# Shaping a minibinder for a PadR regulator

How does a small protein grip a surface that mixes oily side chains, tyrosine rings and charges of both signs? It must cover the nonpolar patches while giving buried polar groups partners to replace water. That is the problem at this site on a PadR family transcriptional regulator from Bacillota.

Target sequence: MEESQLLKGILEGCVLAIIAAGETYGYEIISVLADYGFNDIQDGTLYPVLTRLEKRDLIVCRIGKSPYGPKRKYFRISEEGKAYLEQFKKTYLDITERANSIILGDGEKHEKKSD

The starting binder has 70 residues and meets the target with two helices and nearby loops: SPPASPPEILARYRALREEGDRAYVAFKERYERLGGKSPRMARLLAEFARAIERADFRAAERYKRELEAL

Predicted structure:
């Protein structure tokens, strides 16, 4: 299974959490993801996520000045985005705990029935 | 130990970007004071700017050192 398929659905939450941590822009988000070991995230994967988040009013864009000519498109989290992220964290923790119990056999299976 | 948190990483990236932006402005001003005609300096300025924009701070440091040597 490719990482990209398993990452689907989680990536949006990761990107939103990065933006919640501070105003940032696309290339910087890619670099932060790579610092966490997500080295295969490219423009073609990231920018649709950012567009979707913006269309849903979860992030707000502004155009920032750059000494280099091309302007930077900065993103910051909206109040709606903060609320969505908090709910995402709760759902993520709940789902992953349930998934881990099935996939890994972890959790509350310490006790044997009888010997 | 756990990896740096997203706020810490973003703060470091911001500091590096701001430092790079200031360095770029200084190099560009020097380039213009020298007549703005060196093709090598123009290329290094462009590569330095591109590296900063892409948050590729290792490449940016290499280009900065080349610019300082001119």
């Amino acid at each position: 299974m490719e990482e990209s398929q398993l990452l689907k659905g989680i990536l949006e939450g990761c990107v939103l959490a990065i933006i919640a941590a501070g105003e940032t822009y696309g290339y910087e988000i890619i670099s932060v993801l790579a610092d966490y070991g997500f080295n295969d995230i490219q423009d073609g994967t990231l920018y649709p996520v950012l567009t979707r988040l913006e269309k849903r009013d979860l992030i707000v864009c502004r155009i920032g000045k750059s000494p280099y000519g091309p302007k930077r498109k900065y993103f910051r989290i909206s109040e709606e985005g903060k609320a969505y992220l908090e709910q995402f964290k709760k759902t993520y923790l709940d789902i992953t705990e349930r998934a881990n119990s099935i996939i890994l056999g972890d959790g509350e299976k310490h006790e044997k029935k009888s010997d | 130990s756990p990896p740096a948190s997203p706020p810490e990483i973003l703060a470091r990236y911001r500091a590096l970007r701001e430092e790079g932006d200031r360095a770029y402005v200084a190099f560009k001003e020097r380039y213009e004071r020298l007549g703005g005609k060196s093709p090598r300096m123009a290329r290094l300025l462009a590569e330095f700017a591109r590296a900063i924009e892409r948050a590729d701070f290792r490449a940016a440091e290499r280009y900065k050192r080349e610019l300082e040597a001119l």

All structures and binding outcomes here are computational estimates, and none has been measured.

## Proline 3 to isoleucine, leucine 10 to aspartate

What follows from an isoleucine in the opening loop and an aspartate in the first helix? Predicted binding is sharply reduced. Binder Leu10 lies against target Ile18, Ala21, Gly22 and Glu28, but the variant cannot be placed reliably. An acid probably suits this oily, partly acidic patch poorly, though either swap could be responsible.

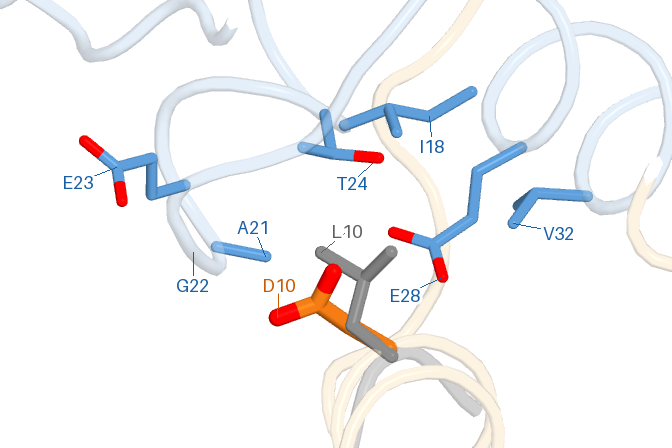
Leucine 10 to aspartate, overlaid on the earlier pose, with the old side chain gray, the new one orange and target residues including Ile18, Ala21 and Glu28 blue. The close-ups each come from a single predicted structure, whose polar contacts are dashed; the text goes by what most predictions agree on, which may be fewer bonds.

## Isoleucine 9 to arginine, tyrosine 24 to tryptophan

How does the first helix take a new charge and a larger ring? Predicted binding is essentially unchanged. Binder Arg9 gives up target Val32 for a salt bridge with Asp35, while binder Trp24 keeps target Tyr68 but loses Pro67. Gains and losses may cancel.

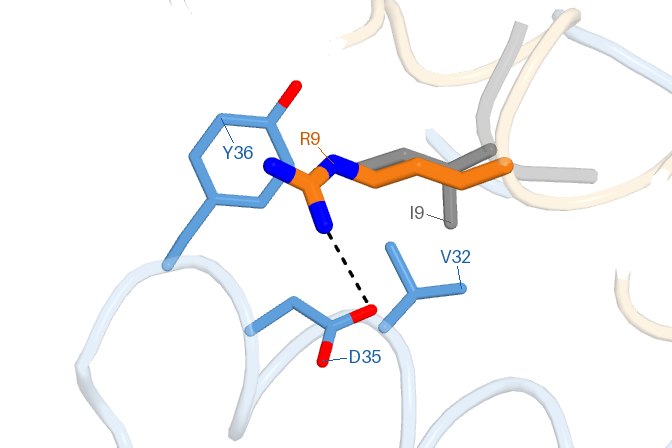
Isoleucine 9 to arginine, beside target Val32, Asp35 and Tyr36.

## Arginine 17 to tyrosine, glycine 20 to isoleucine

What do two bulky, uncharged residues do midway along that helix? They make a much poorer predicted binder, with no dependable pose. Tyrosine cannot reproduce the salt bridge from binder Arg17 to target Glu28, and isoleucine might crowd target Tyr68. This trial cannot separate the effects.

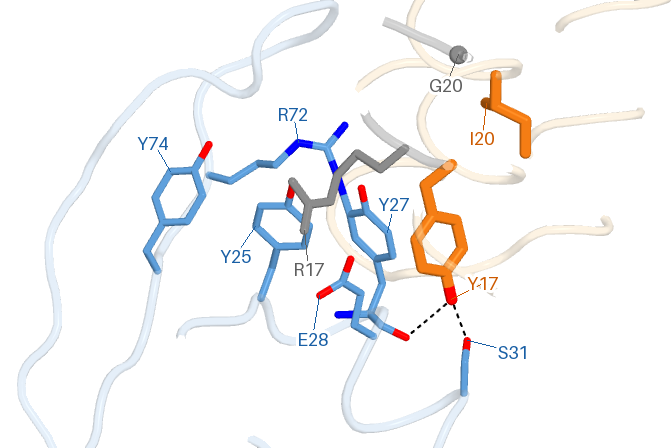
Arginine 17 to tyrosine and glycine 20 to isoleucine, with target Tyr25, Glu28, Arg72 and Tyr74.

## Tyrosine 13 to phenylalanine

Does this first-helix hydroxyl matter? Without it, predicted binding stays about level. The hydrogen bond to target Asp35 disappears, but the ring still meets target Glu28 and Ser31 and adds Val32, which may compensate.

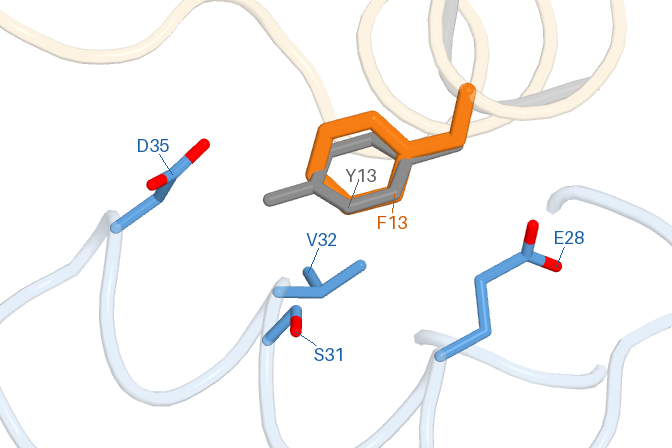
Tyrosine 13 to phenylalanine, near target Glu28, Ser31, Val32 and Asp35.

## Serine 5 to tyrosine, arginine 54 to serine

What if a loop residue grows while a second-helix residue shrinks? The pair is predicted to diminish binding, and the pose is uncertain. Binder Ser5 only grazes target Tyr36, whereas binder Arg54 rests on and hydrogen-bonds to target Tyr27. Losing that grip is one possible cause.

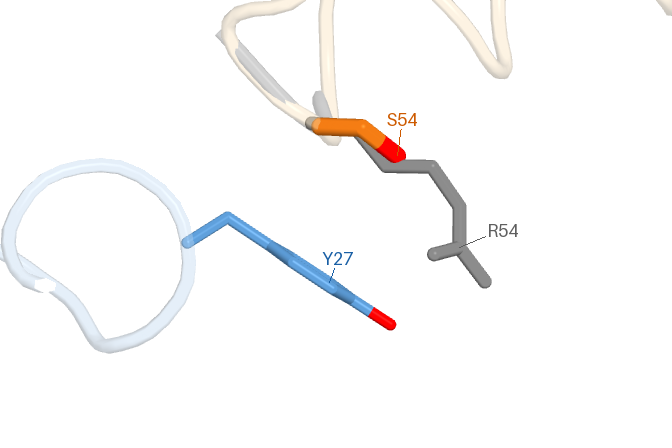
Arginine 54 to serine, beside target Tyr27.

## Glutamate 53 to lysine

How does a charge reversal in the second helix fare? Predicted binding hardly moves. Binder Glu53 has a salt bridge with target Arg72, packing against Tyr27 and a backbone hydrogen bond to Tyr25, while lysine scarcely reaches them. The contacts do not explain this tolerance.

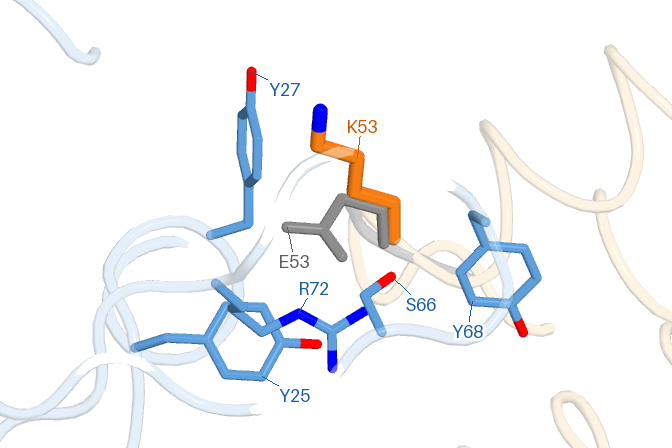
Glutamate 53 to lysine, near target Tyr25, Tyr27 and Arg72.

## Arginine 17 to valine

Can a short, branched side chain stand in for arginine? Predicted binding is reduced. Valine still touches target Tyr25 but loses the salt bridge to Glu28 and the hydrogen bond to Tyr74, suggesting that arginine's polar tip matters.

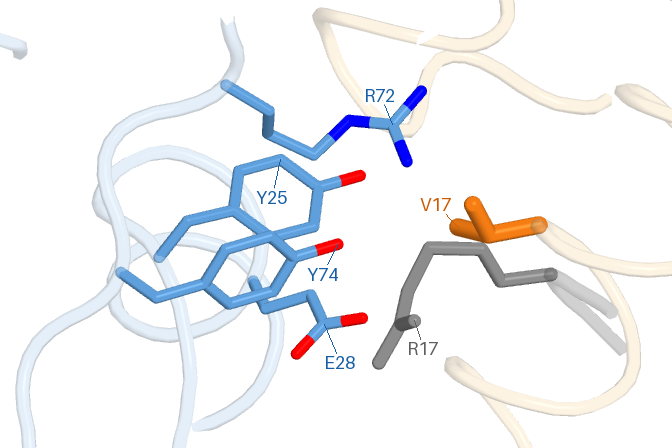
Arginine 17 to valine, with target Tyr25, Glu28, Arg72 and Tyr74.

## Leucine 10 to arginine, tyrosine 13 to isoleucine

What happens when adjacent turns of the first helix change together? Predicted binding is roughly unchanged, although the pose shifts. Binder Arg10 hydrogen-bonds to the backbone of target Ala21, and binder Ile13 meets target Thr24. Contacts near the binder's start fall away, perhaps offset as its Ile9 reaches target Ile18 and Ala21 and its Arg12 pairs with target Asp35.

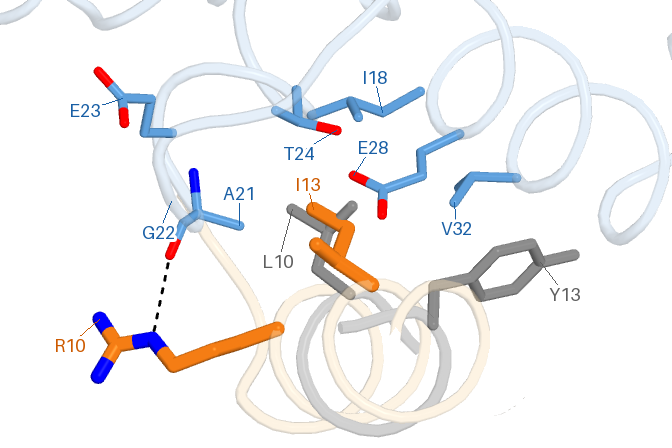
Leucine 10 to arginine and tyrosine 13 to isoleucine, near target Ile18, Ala21 and Thr24.

## Arginine 17 to glutamate, arginine 54 to valine

What comes of replacing an arginine on each helix? The result is a poorer predicted binder whose placement is unclear. In the earlier pose, glutamate would face target Glu28, and valine's side chain could not hydrogen-bond to target Tyr27. Either might contribute.

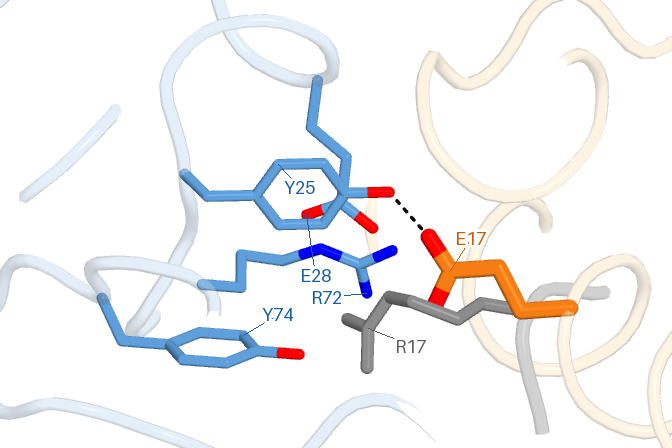
Arginine 17 to glutamate, near target Tyr25, Glu28, Arg72 and Tyr74.

## Arginine 17 to glutamate alone

And the glutamate by itself? Predicted binding is greatly reduced, again without a trustworthy pose. Turning attraction to target Glu28 into repulsion is the likely reason. Why the preceding pair suffers less is unexplained.

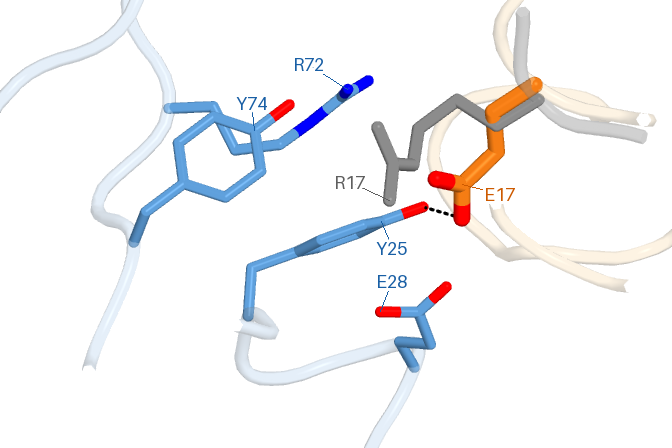
Arginine 17 to glutamate, with target Tyr25, Glu28, Arg72 and Tyr74.

## Alanine 4 to proline

Does a more rigid residue in the opening loop make a difference? Predicted binding is much the same. The hydrogen bond to target Tyr36 comes from the binder's backbone and survives the swap. The start remains the best design so far.

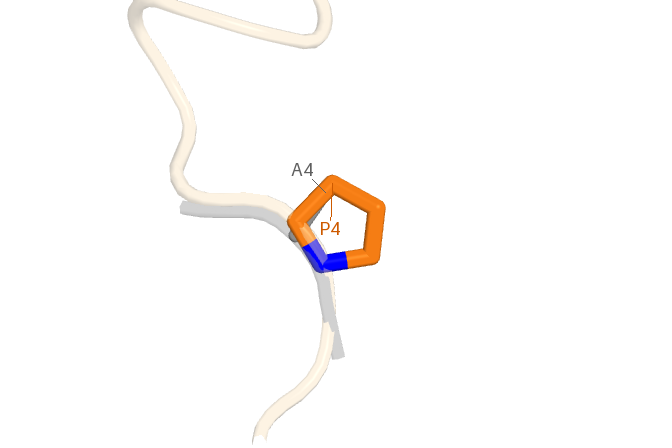
Alanine 4 to proline, with no target residue near enough to draw.

## Isoleucine 9 to leucine

What does moving a side-chain branch do in the first helix? Predicted binding is improved, and the swap is carried forward. Leucine keeps target Val32 and Tyr36 and adds Asp35, while binder Leu10 trades target Glu28 for Thr24. Since the two side chains are isomers, shape is the probable explanation.

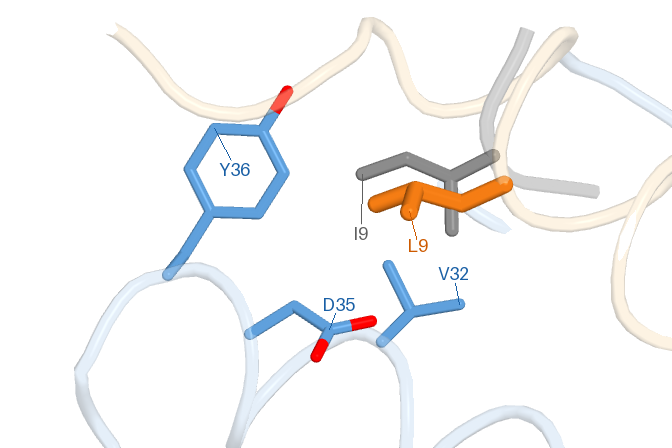
Isoleucine 9 to leucine, beside target Val32, Asp35 and Tyr36.

## Proline 7 to alanine, aspartate 21 to glutamate

How does that helix respond to losing a proline and lengthening an acid? The pair is predicted to boost binding, and both swaps stay. Binder Ala7 largely releases target Ala21, and binder Leu10 gains target Val32. Binder Glu21 preserves aspartate's contacts with target Pro67, Tyr68 and Arg72. The helix may settle more comfortably, but neither swap can be credited alone.

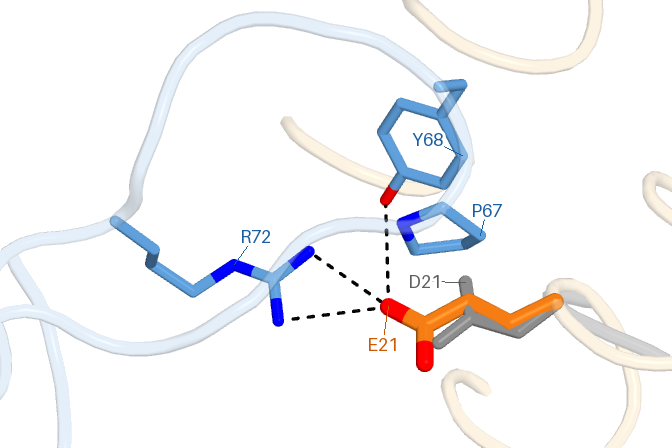
Aspartate 21 to glutamate, with target Pro67, Tyr68 and Arg72.

## Serine 5 to isoleucine

What does an oily side chain bring to the opening loop? Predicted binding is reduced relative to the best design so far. Like serine, isoleucine only skims target Tyr36. Elsewhere, binder Leu10 changes partners and binder Arg17 loses its hydrogen bond to target Tyr74, so the cost may be indirect.

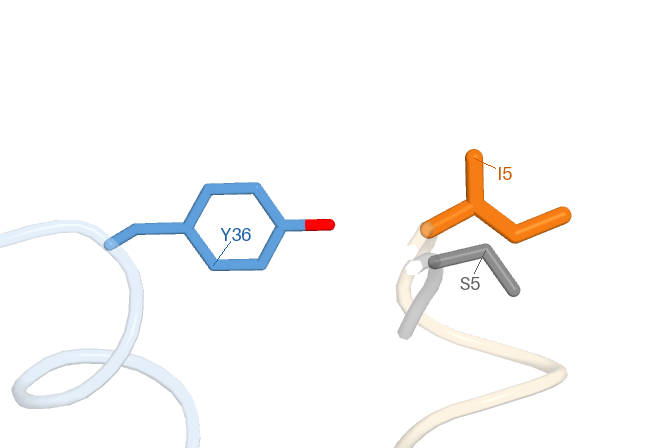
Serine 5 to isoleucine, near target Tyr36.

## Alanine 55 to valine

What about extra bulk in the loop after the second helix? This is a better predicted binder and becomes the best design so far. Alanine merely brushes target Ser31, whereas valine nestles against Tyr27, Glu28 and Ser31, apparently filling unused space. Binder Tyr13 also gains a hydrogen bond to the backbone of target Ser31, though binder Glu21 loses one to target Tyr68.

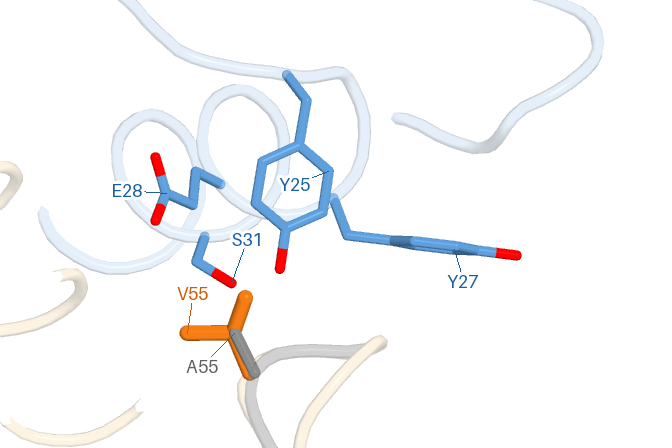
Alanine 55 to valine, among target Tyr25, Tyr27, Glu28 and Ser31.

## Leucine 9 to isoleucine, valine 55 to alanine

What if these positions return to their starting residues? Predicted binding is reduced. Binder Ile9 lets go of target Asp35, and binder Ala55 no longer reaches target Tyr27 or Glu28. Lost packing is the likely cause, in keeping with the single swaps.

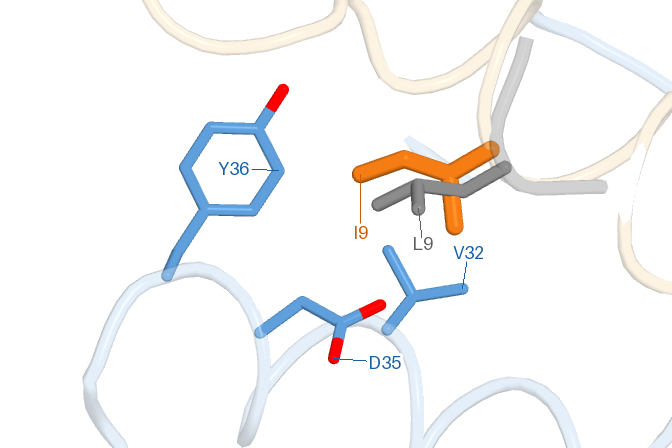
Leucine 9 to isoleucine, beside target Val32, Asp35 and Tyr36.

## Arginine 17 to leucine

How does a larger nonpolar residue than valine fare here? It is predicted to diminish binding severely. Leucine lies against target Tyr25 and Glu28, probably shielding the acid from water without balancing its charge.

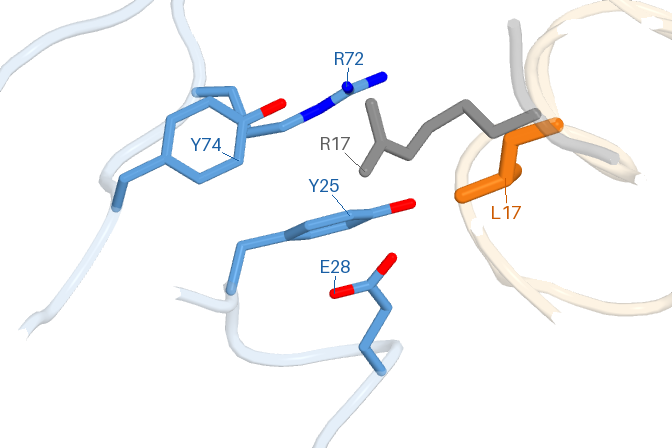
Arginine 17 to leucine, near target Tyr25, Glu28, Arg72 and Tyr74.

## Arginine 17 to glycine

And with no side chain at all? Predicted binding is reduced. Glycine makes no lasting contact, and binder Glu21 loses its salt bridge to target Arg72. Binder Arg14 now pairs with target Glu28, which may soften the loss.

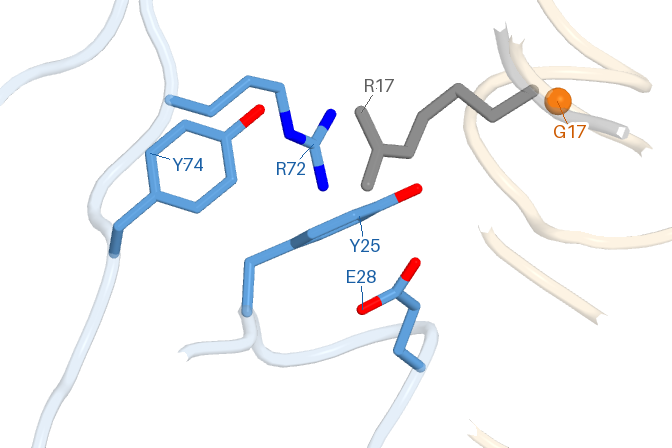
Arginine 17 to glycine, with target Tyr25, Glu28, Arg72 and Tyr74.

## What this target wants from a binder

The best design overall combines proline 7 to alanine, isoleucine 9 to leucine, aspartate 21 to glutamate and alanine 55 to valine. It is a far better predicted binder than the start, with a confidently modelled interface.

Final sequence: SPPASPAELLARYRALREEGERAYVAFKERYERLGGKSPRMARLLAEFARAIERVDFRAAERYKRELEAL

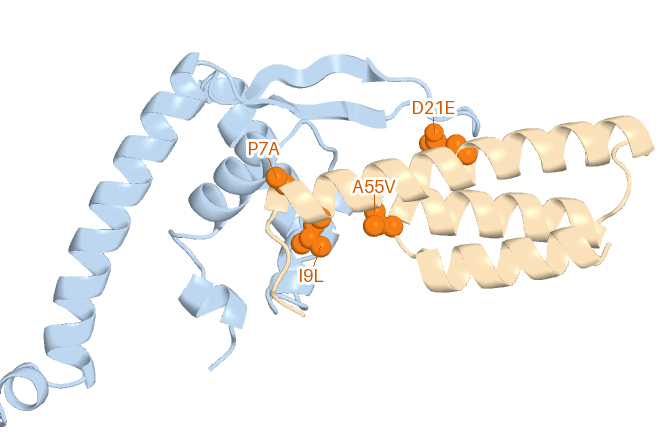
The final complex, with the target pale blue, the binder pale orange and side chains that differ from the start as orange spheres.

The predictions most consistently favor arginine at binder position 17, reaching target Glu28 and Tyr74 despite the nearby positive charge of target Arg72. They also favor close nonpolar packing: leucine at 9 against target Val32, Asp35 and Tyr36, and valine at 55 against target Tyr27, Glu28 and Ser31.

In the preferred model, binder Leu10 and Tyr13 extend that packing, an acid at 21 pairs with target Arg72, and binder Tyr24, Ala49 and Ile52 gather around target Tyr68. Binder positions 4, 13 and 53 tolerate the swaps tried.

The predictions argue against replacing binder Arg17 or putting isoleucine at 5. An acid at 10 and the loss of binder Arg54 also look risky, although that evidence comes only from paired swaps.